# Reshaping a nanobody against CcmA

An asparagine on one of the target's strands lies against the leucine-rich first loop of a nanobody, amid a surface that is largely polar. The target is the cell shape determination protein CcmA from Bacteria division WOR-3, or possibly one domain of it. The structures and binding effects described here may be plausible, but all are computed and none is measured.

Target sequence: MNKDDKIDSVIGKSTTIHGDVKVNGSIKVDGKVEGNVTSKESALIGKESTVKGNISCRSAVVGGKVQGNINAQDVIEFQSGAEMYGDVVCKGLIVEKGVFFEGNCRMSQETKESNK

Starting nanobody: QVQLVESGGGLVQPGGSLRLSCAASGSGILLLRAGWYRQAPGEQRESVASMDGVGSTDYADSVKGRFTISRDNAKNTVALQMNSLKPEDTAVYYCHAEILYRGYVNDYWGQGTQVTVSS

Modelled complex:
């Protein structure tokens, strides 16, 4: 979410990845990913980027196109021009004017605990 | 239809190792928190190890340092490497996962696999 988060990986604008990407920190995607993206912190999907697959992260900022599902443990922010095709799970959702969203959003206020 | 299929249980001597594996079937699924529970006869089911969607782990105190949970998101599998096994680890081990499928999040359980640690 916050751009002050430490970015551990950047996928550049001219890069296409076929496969899964896992980062123990935050990732900025400015290129194309066909596969799953997992970040322990923030996933930043740039305005000209495309992710075709699932995203799992703590928080996400989406400026580009996502085709798949997003699981954010905290907040997802969709910025103007973003396109989302799929379902999202998060605790909070911020949507700027001019976002296209086709899918379902499930929001949780509490962390699930075992009933044992 | 989503199912969890477990494998890897069996009989092992104290100090031995086993690896349990659990695969979620179905397309268009996203595994959230997934992990392993166990239940010995006459006892309540207890959490052994879990991993959330971003790789953060949680372990029962009794297995820390001996058990390691891992997952493969491309194959939708979660595994439990069990080293230095003790007789008190004897139980039926159950795979559990929270899965997003077709707009809904539901809990799924495997049928259980027996782990027996005995000389």

Numbering runs sequentially along each chain, without an antibody scheme. Target residues are labelled as such, and all others belong to the nanobody. Each mutant is built on, and compared with, the template, meaning the best design so far.

At the start, CDR1 lies over target Asn54, Asn69 and Asn71. CDR2 meets the region around target Lys40 and Gln73, while CDR3 reaches target Asp87, Val89 and Arg106.

## 1. Tyr104Trp

Tyr104, in CDR3, rests against target Arg106. With tryptophan here, predicted affinity rises, and the mutant becomes the template. The new ring keeps the same partner, and its broader face probably suits arginine's flat, positively charged group better.

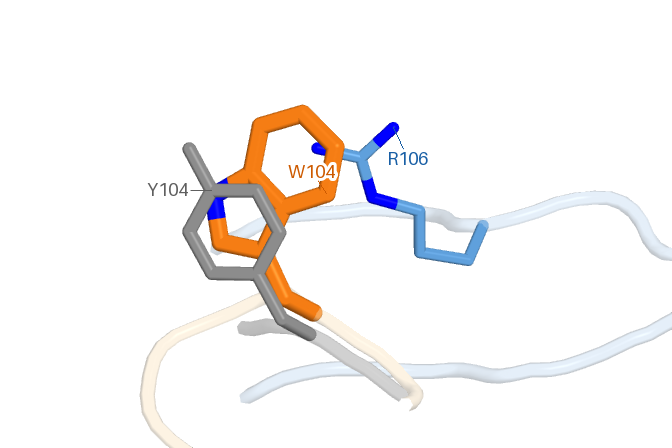
Tyr104Trp beside target Arg106, with the old side chain in gray, the new one in orange and target residues in blue. In every panel, a dashed line is a polar contact in that particular model; the text goes by what most predictions agree on, which may be fewer bonds.

## 2. Leu32Phe/Gly53Ser/Gly103Ala

Leu32 touches target Asn71, Gly53 grazes target Thr38, Ser56 and Asn71, and the Gly103 backbone hydrogen-bonds to target Asp87 and Arg106. The combination is predicted to be very harmful. No reliable binding arrangement emerges. Every swap adds bulk, so crowding is possible, but none can be singled out.

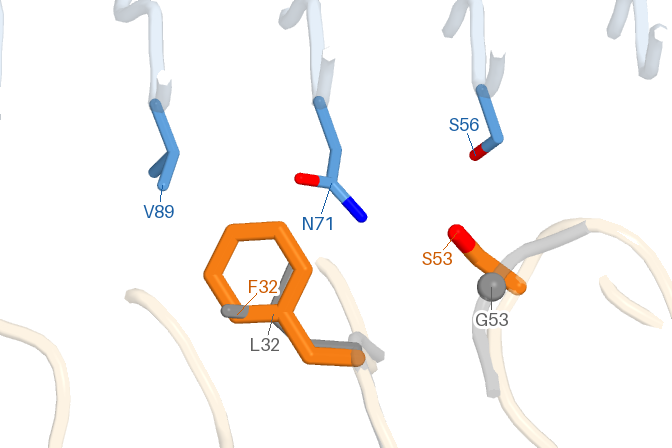
Leu32Phe and Gly53Ser, overlaid on the template's pose, near target Ser56, Asn71 and Val89.

## 3. Leu30Ser/Leu100Trp/Val105Thr

Leu30 lies across target Asn54, Asn69 and Asn71. Leu100 contacts target Asn69, Asp87 and Val89, and Val105 just brushes that valine. This mutant ranks far lower, and its placement is uncertain. Shrinking one leucine while enlarging the other may spoil the fit against the strands.

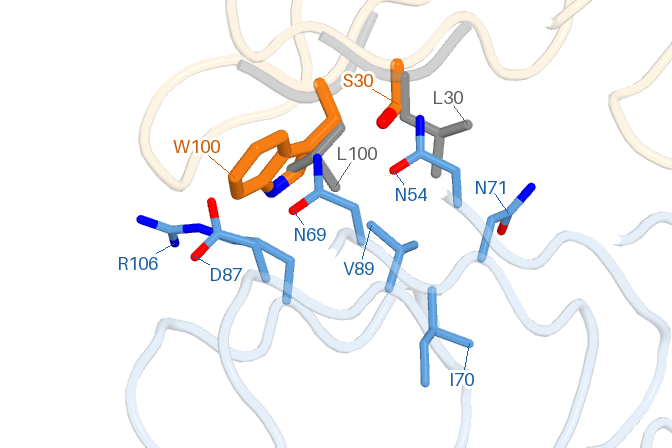
Leu100Trp and Leu30Ser, placed in the template's pose, with target Asn54, Asn69, Asn71, Asp87 and Val89.

## 4. Asp52Leu/Gly55Lys/Gly103Ala

Asp52 hydrogen-bonds to target Gln73, Gly55 skims target Lys40, and Gly103 bonds to target Asp87 and Arg106. Predicted affinity falls steeply, with no dependable model of the complex. Leucine cannot replace the aspartate's side-chain hydrogen bond, and the added lysine may be repelled by the target's own.

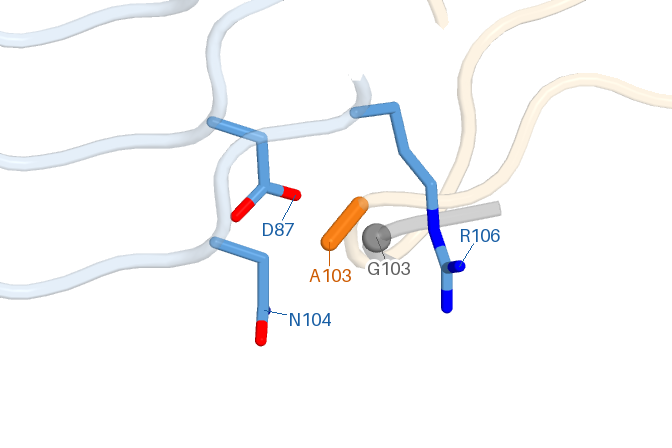
Gly103Ala, superimposed on the template's pose, near target Asp87, Asn104 and Arg106.

## 5. Ile29Phe/Ser56Arg

Ile29 bonds through its backbone to target Asn54, while nanobody Ser56 has only slight contact with target Lys40. These swaps are expected to hurt badly. The nanobody finds no convincing position, perhaps because the ring disturbs CDR1 or because arginine brings positive charge near the lysine.

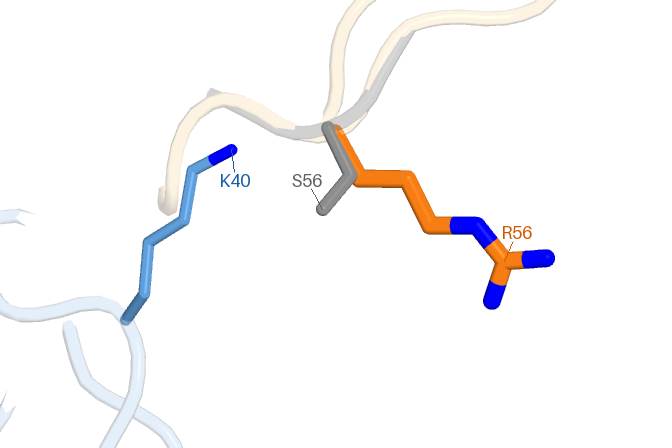
Ser56Arg, overlaid on the template's pose, beside target Lys40.

## 6. Leu32His/Leu100Asn/Arg102Lys

Leu32 sits on target Asn71, Leu100 covers target Asn69, Asp87 and Val89, and Arg102 hardly reaches target Asp87. Together the swaps are predicted to diminish binding greatly, leaving the pose unresolved. Both leucines become polar, so lost nonpolar packing is a reasonable suspect.

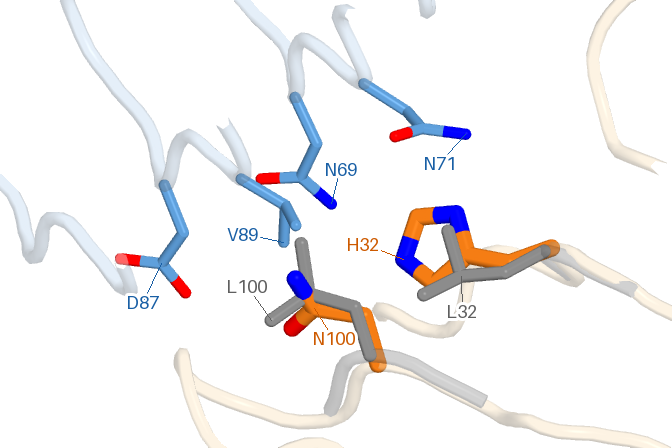
Leu100Asn and Leu32His, placed in the template's pose, with target Asn69, Asn71, Asp87 and Val89.

## 7. Leu30Ile/Val54Pro/Trp104Tyr

Leu30 rests on the target's asparagines, Val54 nestles among target Ser39, Lys40, Ser56 and Cys57, and Trp104 meets target Arg106. The mutant ranks much lower.

It also docks differently: Ile30 now touches target Tyr85 and Glu102, Pro54 touches target Glu83 and Phe100, and Tyr104 has no stable partner. These contacts probably reflect the loss of the original fit more than the discovery of a useful site.

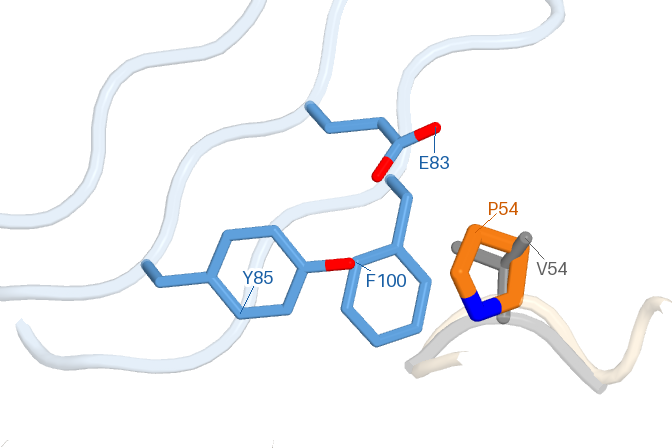
Val54Pro, with the earlier binder laid onto the new pose, near target Glu83, Tyr85 and Phe100.

## 8. Asp107Ala

Asp107, in CDR3, has no lasting contact with the target. The swap is predicted to be harmless, but brings no clear gain, so the template stays.

Ala107 pairs backbone to backbone with target Lys112 and Ser114 and touches target Glu113. Glu98, Tyr108 and Trp109 also gain contacts with this tail of the target. Ordering a flexible tail may cost about as much as the contacts return.

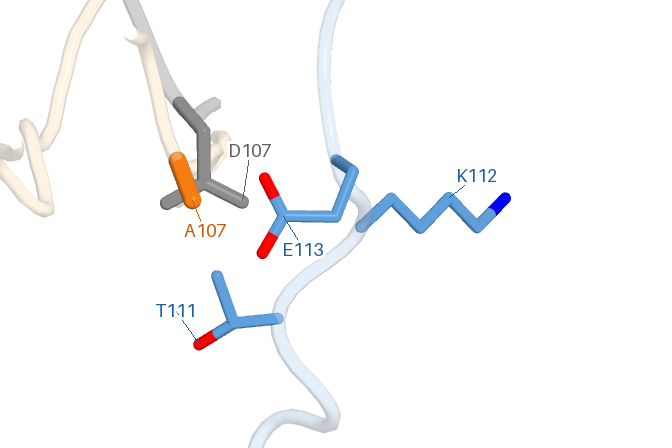
Asp107Ala with target Thr111, Lys112 and Glu113.

## 9. Asp52Leu/Ser56Thr/Gly103Ala

Asp52 bonds to target Gln73, nanobody Ser56 grazes target Lys40, and Gly103 bonds to target Asp87 and Arg106. Predicted affinity falls sharply, and no trustworthy pose results. Mutant 4 shares Asp52Leu and Gly103Ala, which casts suspicion on that pair without separating its members.

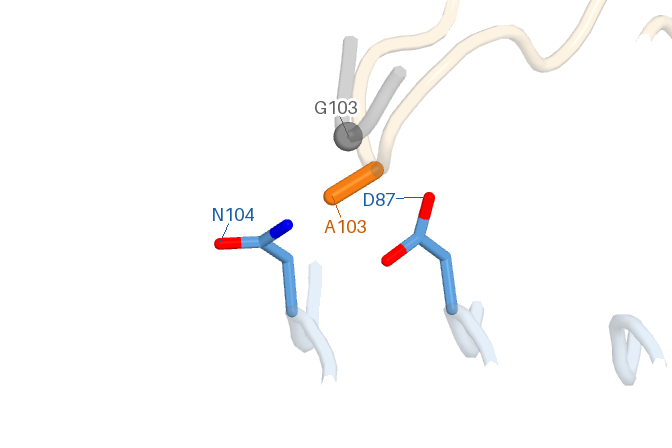
Gly103Ala, superimposed on the template's pose, near target Asp87 and Asn104.

## 10. Leu32Thr/Gly55Asp/Trp104Thr

Leu32 contacts target Asn71, Gly55 lies at the edge of target Lys40, and Trp104 leans on target Arg106. This set is predicted to be strongly harmful, and the docking becomes uncertain. The threonines remove much packing surface, and any attraction between the aspartate and the lysine apparently cannot compensate.

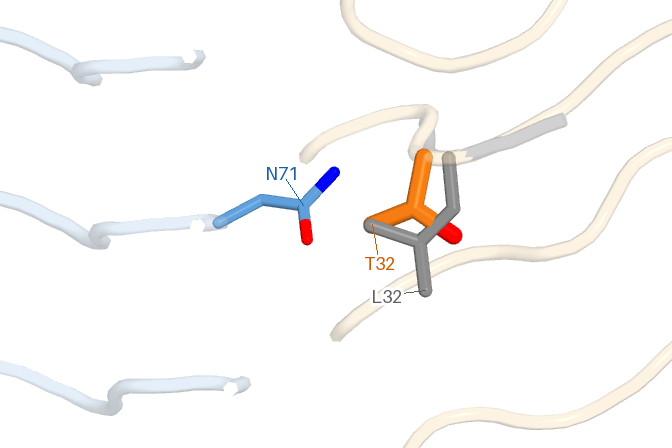
Leu32Thr, overlaid on the template's pose, beside target Asn71.

## 11. Gly53Ser/Asn106Trp/Asp107Ala

Gly53 only skims target Thr38, Ser56 and Asn71, while Asn106 and Asp107 have no steady partners. The trio is predicted to boost binding and becomes the template.

Ser53 hydrogen-bonds to target Asn71, Trp106 lies against target Lys112 and Ser114, and Ala107 pairs with the backbone of those tail residues. Elsewhere, Leu30 gains target Ile70, Leu32 gains target Val89, and Trp104 gains target Lys112.

Asp107Ala alone made little difference, so the gain probably needs the serine, the tryptophan or both. Gly53Ser also appeared in mutant 2, a reminder that a poor combination does not condemn all its swaps.

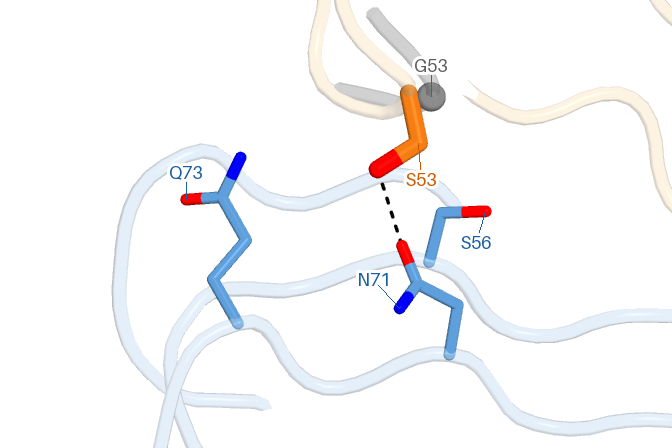
Gly53Ser with target Ser56, Asn71 and Gln73.

## 12. Ile29Leu/Leu32Ile

In CDR1, the Ile29 backbone bonds to target Asn54, and Leu32 touches target Asn71 and Val89. Predicted affinity rises, and both swaps enter the template. The partners are unchanged, so contacts do not explain the gain. Different branching at the same size may let the loop settle more comfortably.

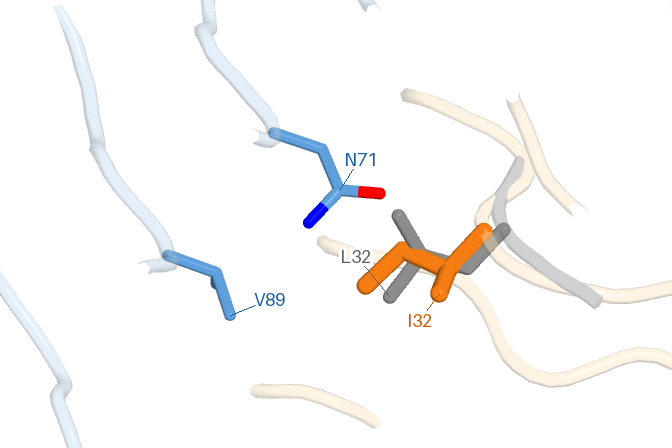
Leu32Ile with target Asn71 and Val89.

## 13. Leu29Thr/Ser53Gly

Leu29 makes the backbone bond to target Asn54, and Ser53 bonds to target Asn71. The pair is expected to hurt considerably.

Thr29 keeps its bond, but Gly53 makes only glancing contact. In the framework, Ala74 loses its backbone bond to target Asp20, although Asp72 also escapes that residue's like charge. The result fits a useful role for the serine, but the threonine may share responsibility.

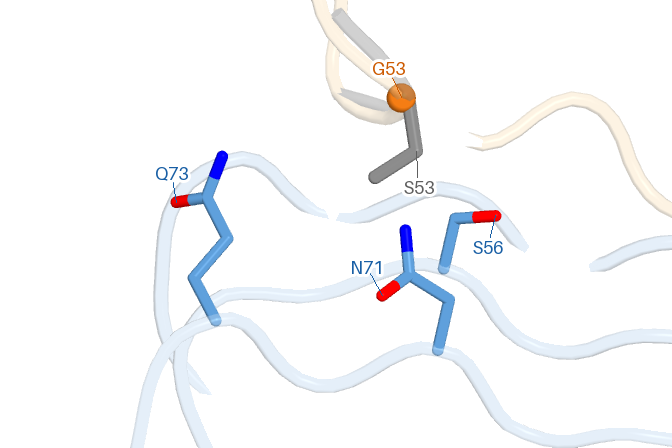
Ser53Gly with target Ser56, Asn71 and Gln73.

## 14. Leu30Gly/Ile32Thr

Leu30 spreads over target Asn54, Asn69, Ile70 and Asn71, while Ile32 touches target Asn71 and Val89. The mutant ranks far below the template and has no credible pose. The swaps strip nonpolar bulk from CDR1, and glycine may also loosen the loop.

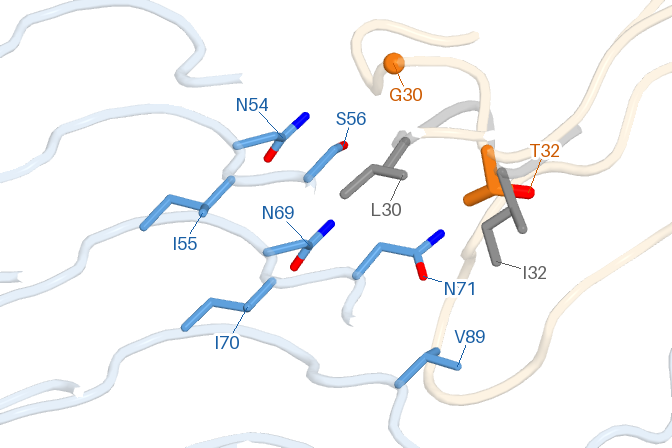
Leu30Gly and Ile32Thr with target Asn54, Asn69, Ile70, Asn71 and Val89.

## 15. Tyr108Trp

Tyr108 rests on target Ser114. The larger ring is predicted to diminish binding. Trp108 keeps that contact, and Trp109 even gains a backbone bond to target Asn115, so the contacts offer no clear reason for the decline.

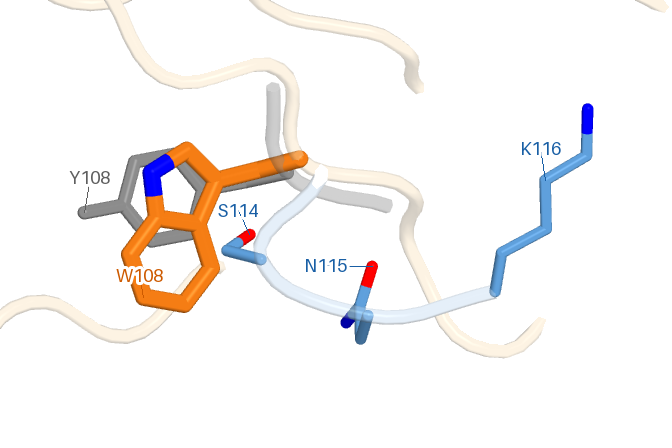
Tyr108Trp with target Ser114, Asn115 and Lys116.

## 16. Val54Ala

Val54 sits among target Ser39, Lys40, Ser56, Cys57 and Gln73. With alanine, predicted affinity falls drastically and the nanobody can no longer be placed reliably. This lone swap removes just two methyl groups, suggesting that valine fills a hollow that anchors CDR2.

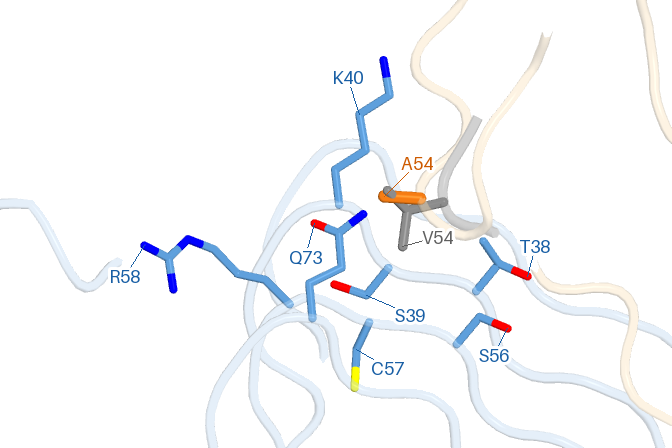
Val54Ala with target Ser39, Lys40, Ser56, Cys57 and Gln73.

## 17. Leu100Tyr

Leu100 lies against target Asn69, Asp87 and Val89. Tyrosine is predicted to be very harmful here.

It adds a hydrogen bond to target Asp87 and still touches target Val89, but CDR1 suffers. Gly28 and Leu30 lose contact with target Asn69, and Leu29 loses its bond to target Asn54. The larger ring probably displaces the neighboring loop, costing more than the new bond earns.

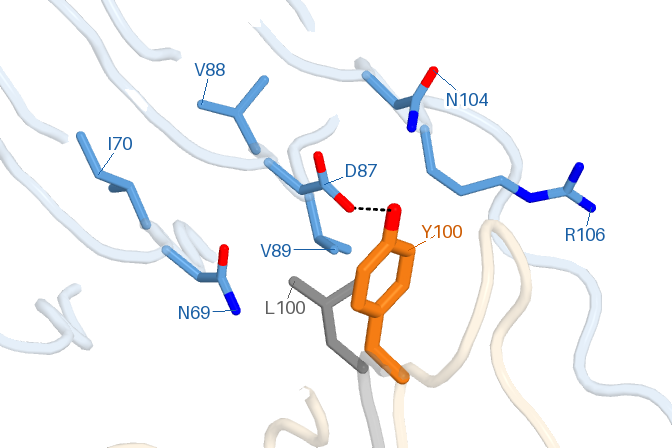
Leu100Tyr with target Asn69, Asp87 and Val89.

## 18. Gly103Arg

Gly103 bonds through its backbone to target Asp87 and Arg106. The arginine mutant ranks lower, although it keeps both bonds and adds contact with target Asn104. A side chain can evidently be accommodated, but it may strain a backbone shape that glycine adopts easily.

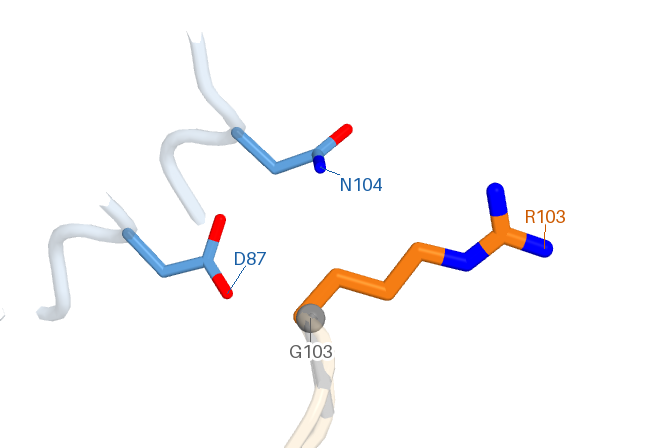
Gly103Arg with target Asp87 and Asn104.

## 19. Leu29Phe/Gly103Asp

Both old residues act through backbone bonds, Leu29 to target Asn54 and Gly103 to target Asp87 and Arg106. The swaps are expected to hurt severely, and the pose becomes unreliable. Aspartate may be repelled by target Asp87, but phenylalanine at 29 also featured in mutant 5, so either could be responsible.

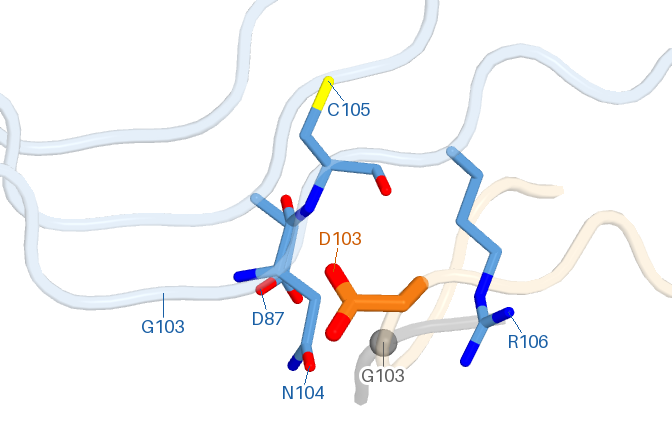
Gly103Asp, overlaid on the template's pose, near target Asp87, Asn104 and Arg106.

## The resulting design

The best design overall is mutant 12, carrying Ile29Leu/Leu32Ile/Gly53Ser/Tyr104Trp/Asn106Trp/Asp107Ala. It ranks far higher than the starting nanobody, although its modelled interface is only moderately confident.

Final nanobody: QVQLVESGGGLVQPGGSLRLSCAASGSGLLLIRAGWYRQAPGEQRESVASMDSVGSTDYADSVKGRFTISRDNAKNTVALQMNSLKPEDTAVYYCHAEILYRGWVWAYWGQGTQVTVSS

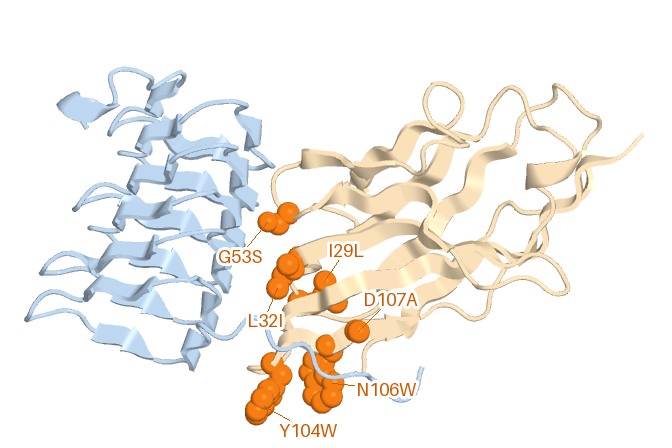
The final complex, with the target in pale blue, the nanobody in pale orange and the side chains that differ from the start as orange spheres.

## What the predictions favor

On this largely polar surface, the predictions favor medium-sized aliphatic side chains. Single swaps support Val54 beside target Lys40 and Cys57, and Leu100 over target Asn69, Asp87 and Val89. Combined swaps support Leu29, Leu30 and Ile32 in CDR1, the loop that covers the target's asparagines.

Small residues supply hydrogen bonds: Asp52 to target Gln73, Ser53 to target Asn71, and the Gly103 backbone to target Asp87 and Arg106. The first two were only ever changed in combination, so their individual value is less certain.

Tryptophan is favored at 104, against target Arg106. Trp106 and Ala107 engage the tail around target Lys112, although their benefit is seen only together with Ser53.

The predictions argue against shrinking Val54, putting a ring at 100, replacing Gly103 or enlarging Tyr108. Combinations that make the aliphatic CDR1 positions polar or aromatic, or add positive charge near target Lys40, also fare poorly. Above all, they favor preserving the joint fit of all three loops over adding any one new contact.